User: How can a nanobody grip a largely helical surface where small nonpolar side chains lie among acids and amides? My target is a NIL domain-containing protein from Cyanophyceae.

Target sequence: MANTIHQTIRLCIPKKYQKEPIISKLISEYHLNVNICAALLGADSYSSGWFDLDLDGEENSIQAAIAYLTDLDVLVKTSEEQY

Starting nanobody: QVQLVESGGGLVQAGGSLRLSCAASGNLGKYYLMGWYRQTPGSQRELVATILMRRDGAAGNTNYVDSVKGRFTISGDNAKNTVYLQMSSLKPEDTAVYYCNLREIPVPPSDYDEYWGQGTQVTVSS

Structure prediction before any mutation:
């Protein structure tokens, strides 16, 4: 039985991806439930956007999404489970 | 085609430690998920731990089943396409056959193959 897991991630999305539907693709292509926990967006056109996201979904889907984000070089960190 | 070679199992007393390793060879994509599942007779295989591997980068995101958190650590050596499971504070309940698993992670998503090792017995005596 596939288990639903929770994963927290932080993204830094540079301006070159400003019109790319990165967060939307996590939902539509990777079938994740995504909650935007925090975001910092600059008004100027050269600032990167920072997002803290909670992801919920099957492990395979989350790891595939993380591979996608890594390939775009937008993944800053993942939460490491600490006690 | 991918092949997995497991090693490191054995018999250990409760409270002890073991380290499992699994080396992958063959045609590996840029991203693949490696890890261990375990199985006792009469049960389905249970996830233990996984790590996202990147052929040309550092080891990535890990995931653990709750029952091993704080006791087991999965790590990867991407240059050798090898993962390790450091098992500490072992309990009799950890007794099982441990199977290495590798799952391709295509980007963007598409069909993928999955591979299993032959399994290694871990026995924890009280």
């Amino acid at each position: 039985m596939a288990n639903t897991i929770h994963q927290t991630i932080r993204l830094c999305i540079p301006k070159k991806y400003q019109k790319e539907p990165i967060i939307s693709k996590l939902i539509s292509e990777y079938h994740l439930n995504v909650n935007i926990c925090a975001a910092l967006l600059g008004a100027d056109s050269y600032s990167s956007g920072w997002f803290d996201l909670d992801l919920d979904g099957e492990e395979n889907s989350i790891q595939a999404a993380i591979a996608y984000l890594t390939d775009l070089d937008v993944l800053v960190k993942t939460s490491e489970e600490q006690y | 085609q991918v092949q997995l070679v497991e090693s490191g199992g054995g018999l250990v007393q409760a409270g002890g430690s073991l380290r499992l390793s699994c080396a992958a060879s063959g045609n590996l994509g840029k991203y693949y998920l490696m890890g261990w599942y375990r199985q006792t007779p009469g049960s389905q295989r249970e996830l233990v731990a996984t790590i996202l591997m990147r052929r040309d980068g550092a080891a990535g995101n890990t995931n653990y089943v709750d029952s091993v958190k704080g006791r087991f650590t999965i790590s990867g050596d991407n240059a050798k396409n090898t993962v390790y499971l450091q098992m500490s504070s072992l309990k009799p309940e950890d007794t099982a056959v441990y199977y290495c698993n590798l799952r391709e992670i295509p980007v963007p998503p598409s069909d993928y193959d999955e591979y299993w090792g032959q399994g290694t017995q871990v026995t924890v005596s009280s």

Expert: It has to cover nonpolar surface while leaving polar groups with a partner or access to water. The structures and binding effects discussed here are all computed, and none is measured. Numbering runs sequentially along each chain, with no antibody scheme, and each variant is compared with the best design so far, the reference.

User: Describe how the R103G variant binds compared with the starting design.

Expert: It is predicted to bind more weakly. Arg103 in the binder's CDR3 hydrogen-bonds to target Asn60. Glycine has no side chain to supply that bond, which may be why the variant has no reliable bound structure.

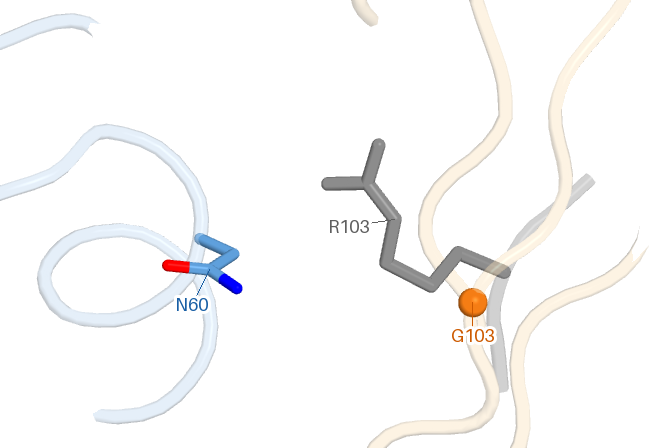
R103G beside target Asn60, with the old side chain in gray, the new residue in orange and the target in blue. The close-ups each come from a single predicted structure, whose polar contacts are dashed; the text counts only contacts that most of the models share.

User: Tell me whether T50L/R103T affects binding.

Expert: It seems to: predicted binding weakens greatly. Binder Thr50, in CDR2, grazes target Glu59 and Gln63, polar neighbors that may suit leucine poorly. Arginine's reach toward target Asn60 goes too. The new arrangement is uncertain, and neither substitution can be blamed alone.

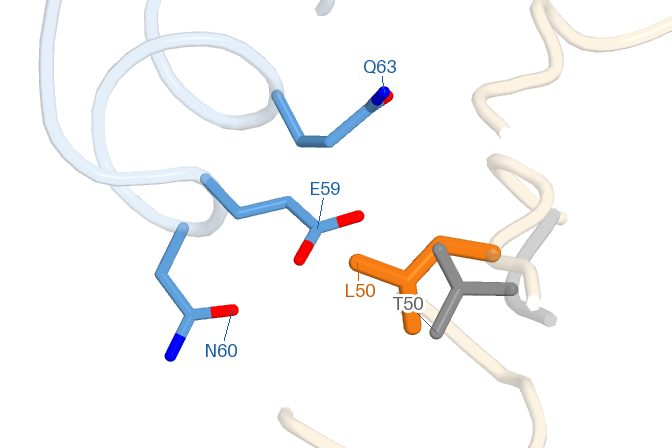
T50L near target Glu59, Asn60 and Gln63.

User: Does L33T/L52D disrupt association with the target?

Expert: Yes, modelled association is severely disrupted. Binder Leu33 in CDR1 rests against target Gln63, and binder Leu52 in CDR2 covers target Ile66 and Ala67. The variant cannot be placed reliably, but burying a charge on that nonpolar pair would probably be costly.

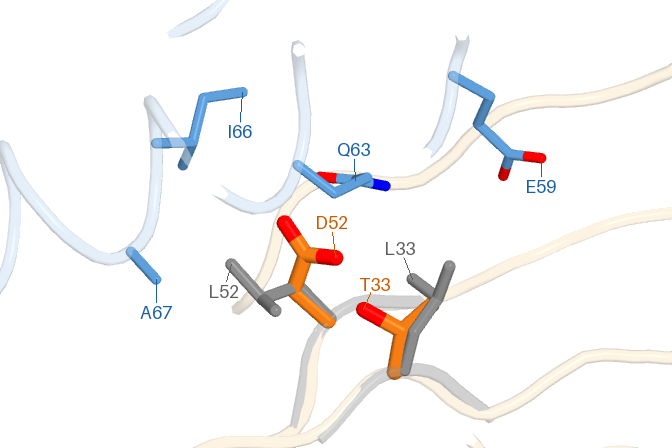
L33T/L52D laid onto the reference pose, with target Glu59, Gln63, Ile66 and Ala67.

User: So if I introduce V107P, does binding go down?

Expert: Yes, it is expected to drop sharply. Binder Val107 in CDR3 leans on target Tyr68, and with proline no convincing complex emerges. Proline restricts the backbone and may reshape the loop.

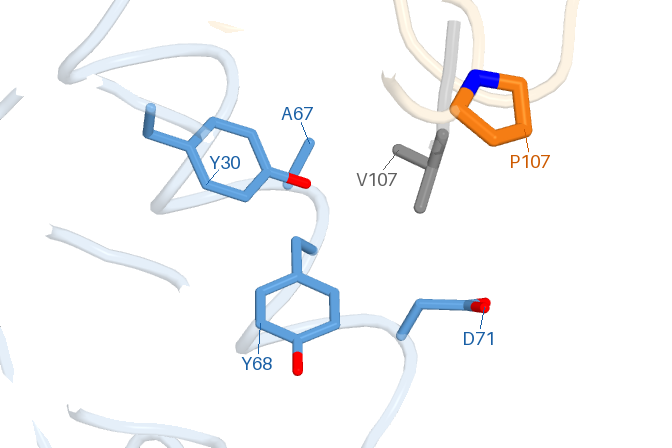
V107P near target Tyr30, Ala67, Tyr68 and Asp71.

User: How does the K30F variant compare with the reference?

Expert: Its predicted binding is weaker. Binder Lys30 in CDR1 forms a salt bridge with target Asp71, whereas phenylalanine finds no lasting contact. Losing the charge pair is the likely cost.

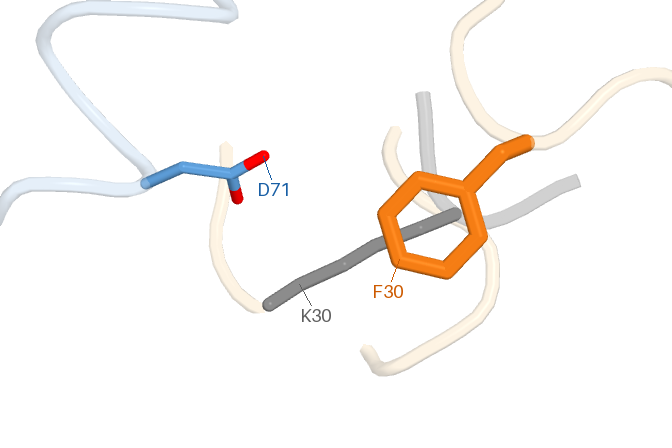
K30F beside target Asp71.

User: Tell me whether I105W affects binding.

Expert: It seems to: computed binding is much weaker. Binder Ile105 in CDR3 sits against target Ala64. Tryptophan's position is unresolved, but its double ring may be too bulky to fit so close to the helix.

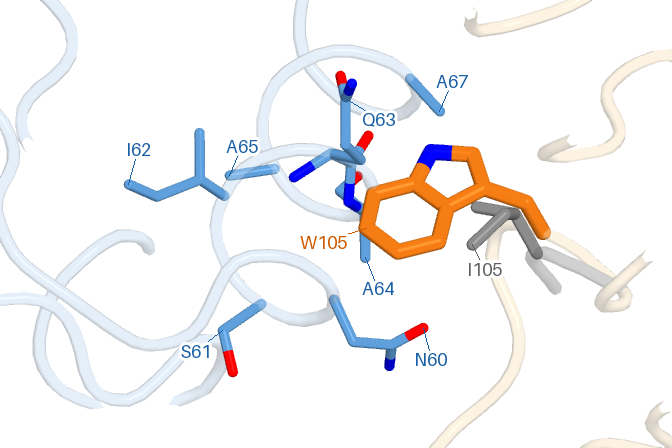
I105W laid onto the reference pose, with target residues including Asn60, Gln63, Ala64 and Ala67.

User: Does L52E/V107I disrupt association?

Expert: Yes, the prediction is a major disruption, with no dependable binding geometry. Isoleucine adds just one carbon beside target Tyr68, while glutamate brings a charge to target Ile66 and Ala67. The charge is the likelier culprit, though the pair doesn't isolate it.

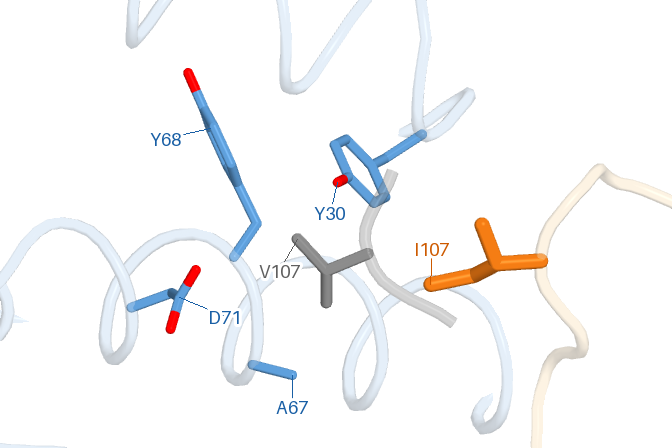
V107I laid onto the reference pose, with target Tyr30, Ala67, Tyr68 and Asp71.

User: If I introduce G29F/V107L, does binding go down?

Expert: No, predicted binding goes up, and this variant becomes the reference. Binder Leu107 keeps valine's contact with target Tyr68 and adds target Ala67 and Asp71. Binder Asn63 also picks up target Ile5. Binder position 29 in CDR1 makes no stable contact before or after, so leucine's broader coverage is a plausible explanation, although Phe29 could help indirectly.

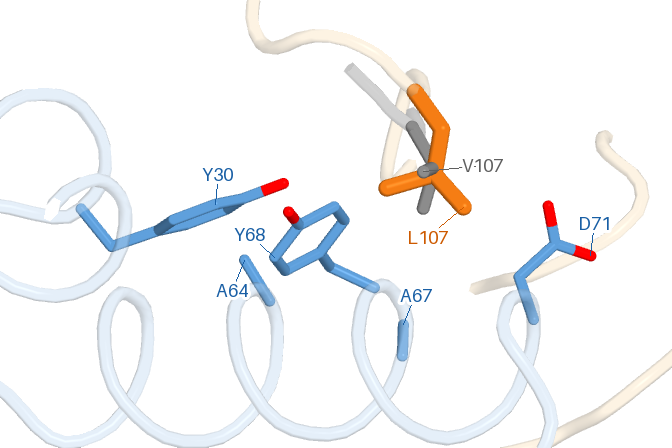
V107L near target Tyr30, Ala64, Ala67, Tyr68 and Asp71.

User: Describe how Y31I binds compared with this new reference.

Expert: It is modelled to bind far more weakly. Binder Tyr31 in CDR1 lies across target Ala67, Thr70 and Asp71 and hydrogen-bonds to that aspartate. Isoleucine has neither the flat ring nor the hydroxyl, which may explain why no clear binding mode remains.

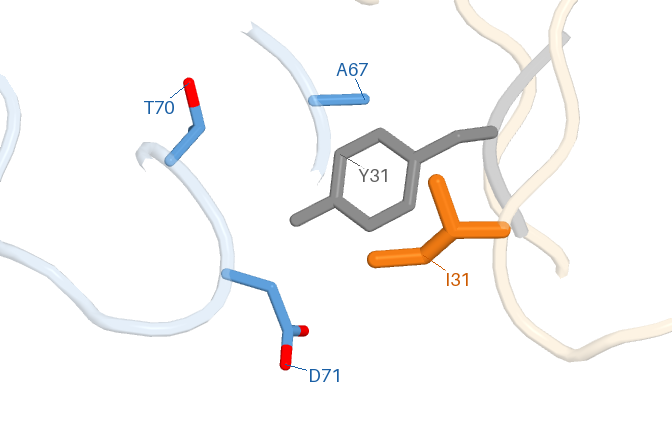
Y31I near target Ala67, Thr70 and Asp71.

User: Does Y31H/L33P affect binding?

Expert: It seems to: expected binding falls steeply, and the new contacts are uncertain. Histidine may not match tyrosine's reach to target Asp71, while proline removes the leucine next to target Gln63 and could distort CDR1. Either might be responsible.

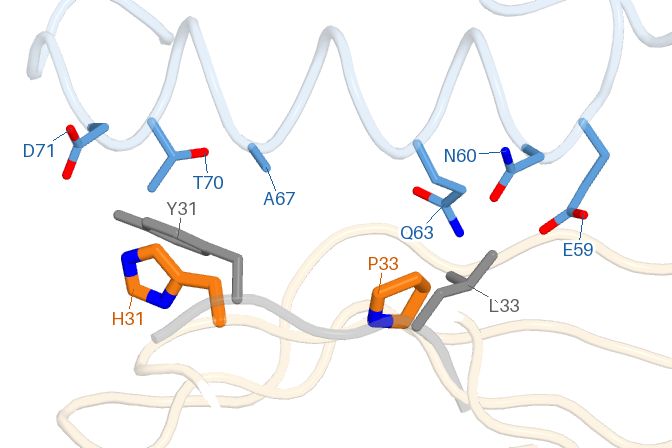
Y31H/L33P laid onto the reference pose, with target residues including Gln63, Ala67, Thr70 and Asp71.

User: Does I105L/L107P disrupt association?

Expert: Yes, computed association suffers badly, leaving no trustworthy structure. Proline replaces the leucine spanning target Ala67, Tyr68 and Asp71, and may upset the loop as suspected for V107P. The effect of altered branching over target Ala64 can't be separated from that.

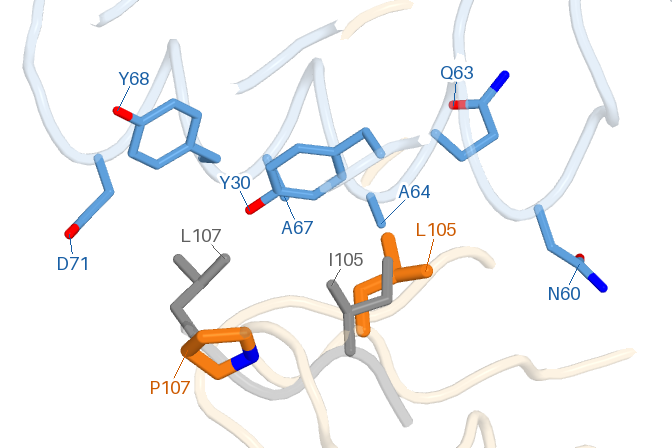
I105L/L107P near target residues including Ala64, Ala67, Tyr68 and Asp71.

User: So with D111N, does binding go down?

Expert: No, it is predicted to hold about steady. Neither aspartate nor asparagine at this binder CDR3 position keeps a contact with the target, so the charge seems to matter little. The reference retains Asp111.

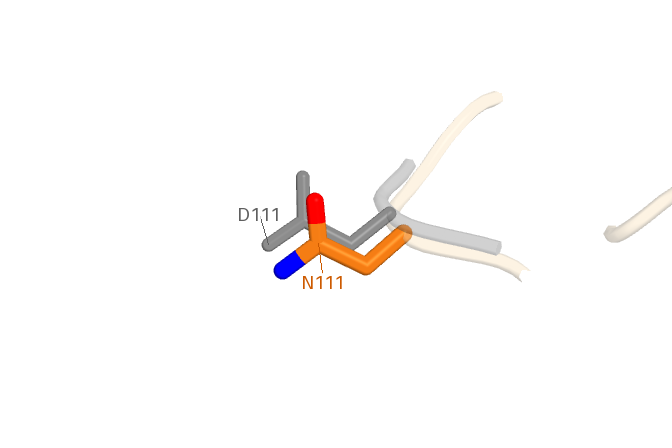
D111N, with no target residue close enough to draw.

User: Describe how T50M/R54L binds compared with the reference.

Expert: It is expected to bind more weakly. In the current reference, binder Thr50 hydrogen-bonds to target Glu59 and Gln63, but methionine holds on to neither. Binder Leu54 settles against target Thr70, which arginine only brushes. Elsewhere, binder Asn61 loses a backbone hydrogen bond to target Gln63, and binder Asn63 leaves target Ile5. The losses apparently outweigh the added packing.

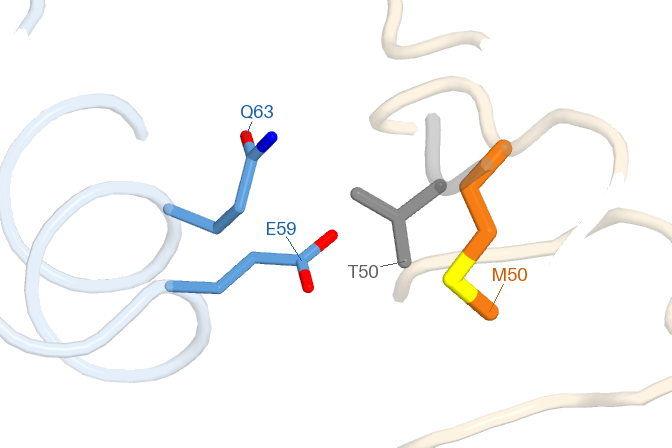
T50M near target Glu59 and Gln63.

User: Tell me whether I105Y affects binding.

Expert: It seems to: modelled binding weakens drastically. Isoleucine's fit against target Ala64 gives way to a poorly defined complex. Together with the tryptophan result, this suggests too little room for a large aromatic ring.

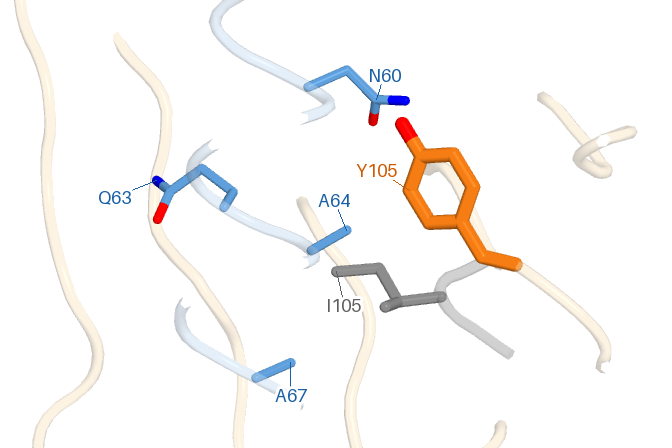
I105Y laid onto the reference pose, with target Asn60, Gln63, Ala64 and Ala67.

User: Does L33S disrupt association?

Expert: No, association is predicted to improve, and L33S joins the reference. Leucine presses against target Gln63, whereas serine only skims it and target Glu59. Binder Leu47 gains packing with target Glu59, and binder Ile105 with target Gln63. Meanwhile binder Asn61 loses its packing with target Gln63, as does binder Asn63 with target Ile5. A small polar side chain may let its neighbors settle better, but this exchange of contacts doesn't clearly explain the gain.

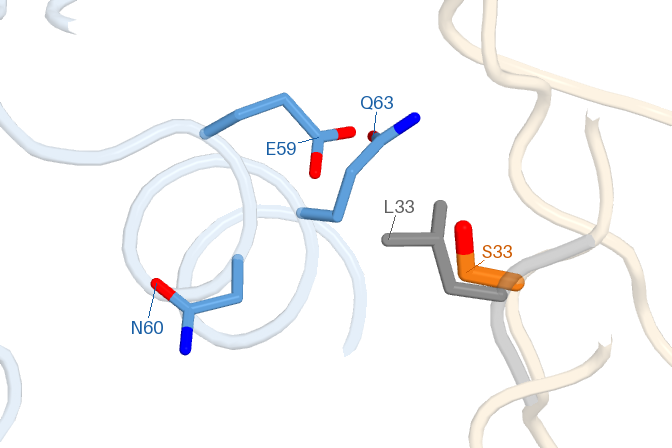
L33S near target Glu59, Asn60 and Gln63.

User: If I now introduce L52S, does binding go down?

Expert: Yes, computed binding drops a long way, with no well-defined complex. Serine is probably too small and polar to replace leucine over target Ile66 and Ala67. Losing this leucine is therefore costly even without adding a charge.

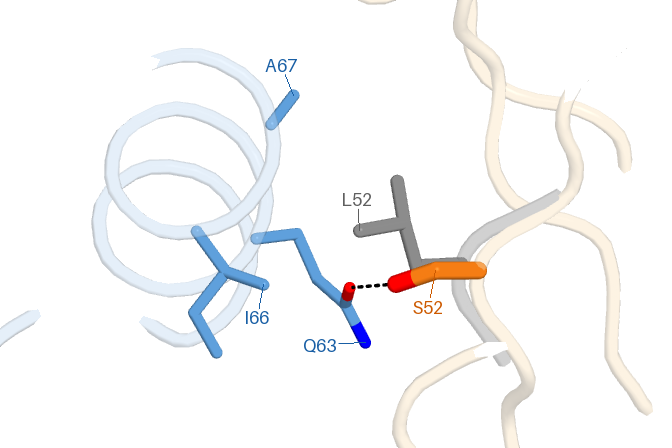
L52S near target Gln63, Ile66 and Ala67.

User: How does Y31F/L52M compare with the reference?

Expert: It is predicted to bind much more weakly. Binder Phe31 still covers target Ala67, Thr70 and Asp71, and binder Met52 still meets target Ile66 and Ala67, but the hydroxyl's bond to target Asp71 is gone. Binder Leu47 also leaves target Asn3 and Glu59, and binder Thr50 loses its bond to that glutamate. New hydrogen bonds, from binder Ser33 to target Gln63 and binder Arg103 to target Asn60, apparently don't compensate. The missing hydroxyl, methionine's flexibility or both could be responsible.

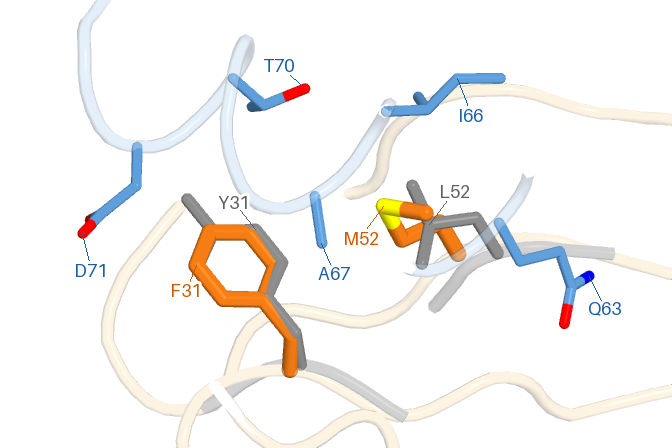
Y31F/L52M near target Gln63, Ile66, Ala67, Thr70 and Asp71.

User: Which design is best overall, and what does this target want from a binder?

Expert: The best is G29F/L33S/V107L. It is predicted to bind far better than the starting design, with moderate confidence in the interface.

Its sequence: QVQLVESGGGLVQAGGSLRLSCAASGNLFKYYSMGWYRQTPGSQRELVATILMRRDGAAGNTNYVDSVKGRFTISGDNAKNTVYLQMSSLKPEDTAVYYCNLREIPLPPSDYDEYWGQGTQVTVSS

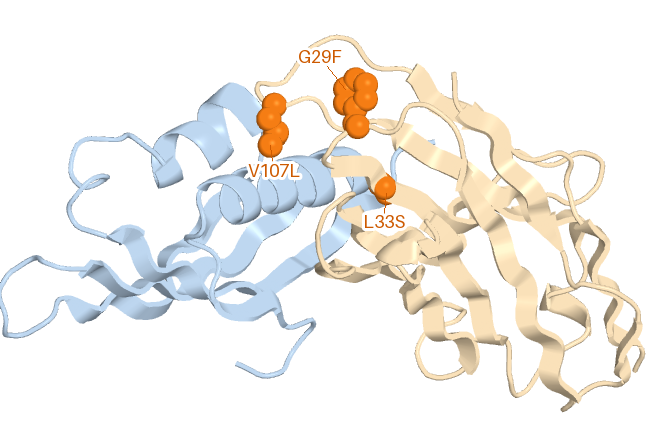
The final complex, with the target in pale blue, the binder in pale orange and the side chains changed by G29F/L33S/V107L as orange spheres.

The predictions favor medium-sized aliphatic side chains along the target helix: binder Leu52 over target Ile66 and Ala67, binder Ile105 over target Gln63, Ala64 and Ala67, and binder Leu107 over target Ala67, Tyr68 and Asp71. Binder Pro109 and Leu47, both untested, add packing with target Tyr30 and with target Asn3 and Glu59, respectively.

Around that patch, they favor matched polar partners. Binder Lys30 and Tyr31 engage target Asp71, binder Thr50 bonds to target Glu59 and Gln63, and binder Arg103 ends up in a salt bridge with target Glu59. Binder Asn61, also untested, bonds to target Gln7 and Gln63. At binder position 33, small serine is preferred to leucine.

On the binder, the predictions argue against large aromatics at 105, proline at 107, a small polar or probably an acidic residue at 52, and removing the positive charges at 30 and 103. Tyr31 and, on evidence from paired substitutions only, Thr50 are also best kept.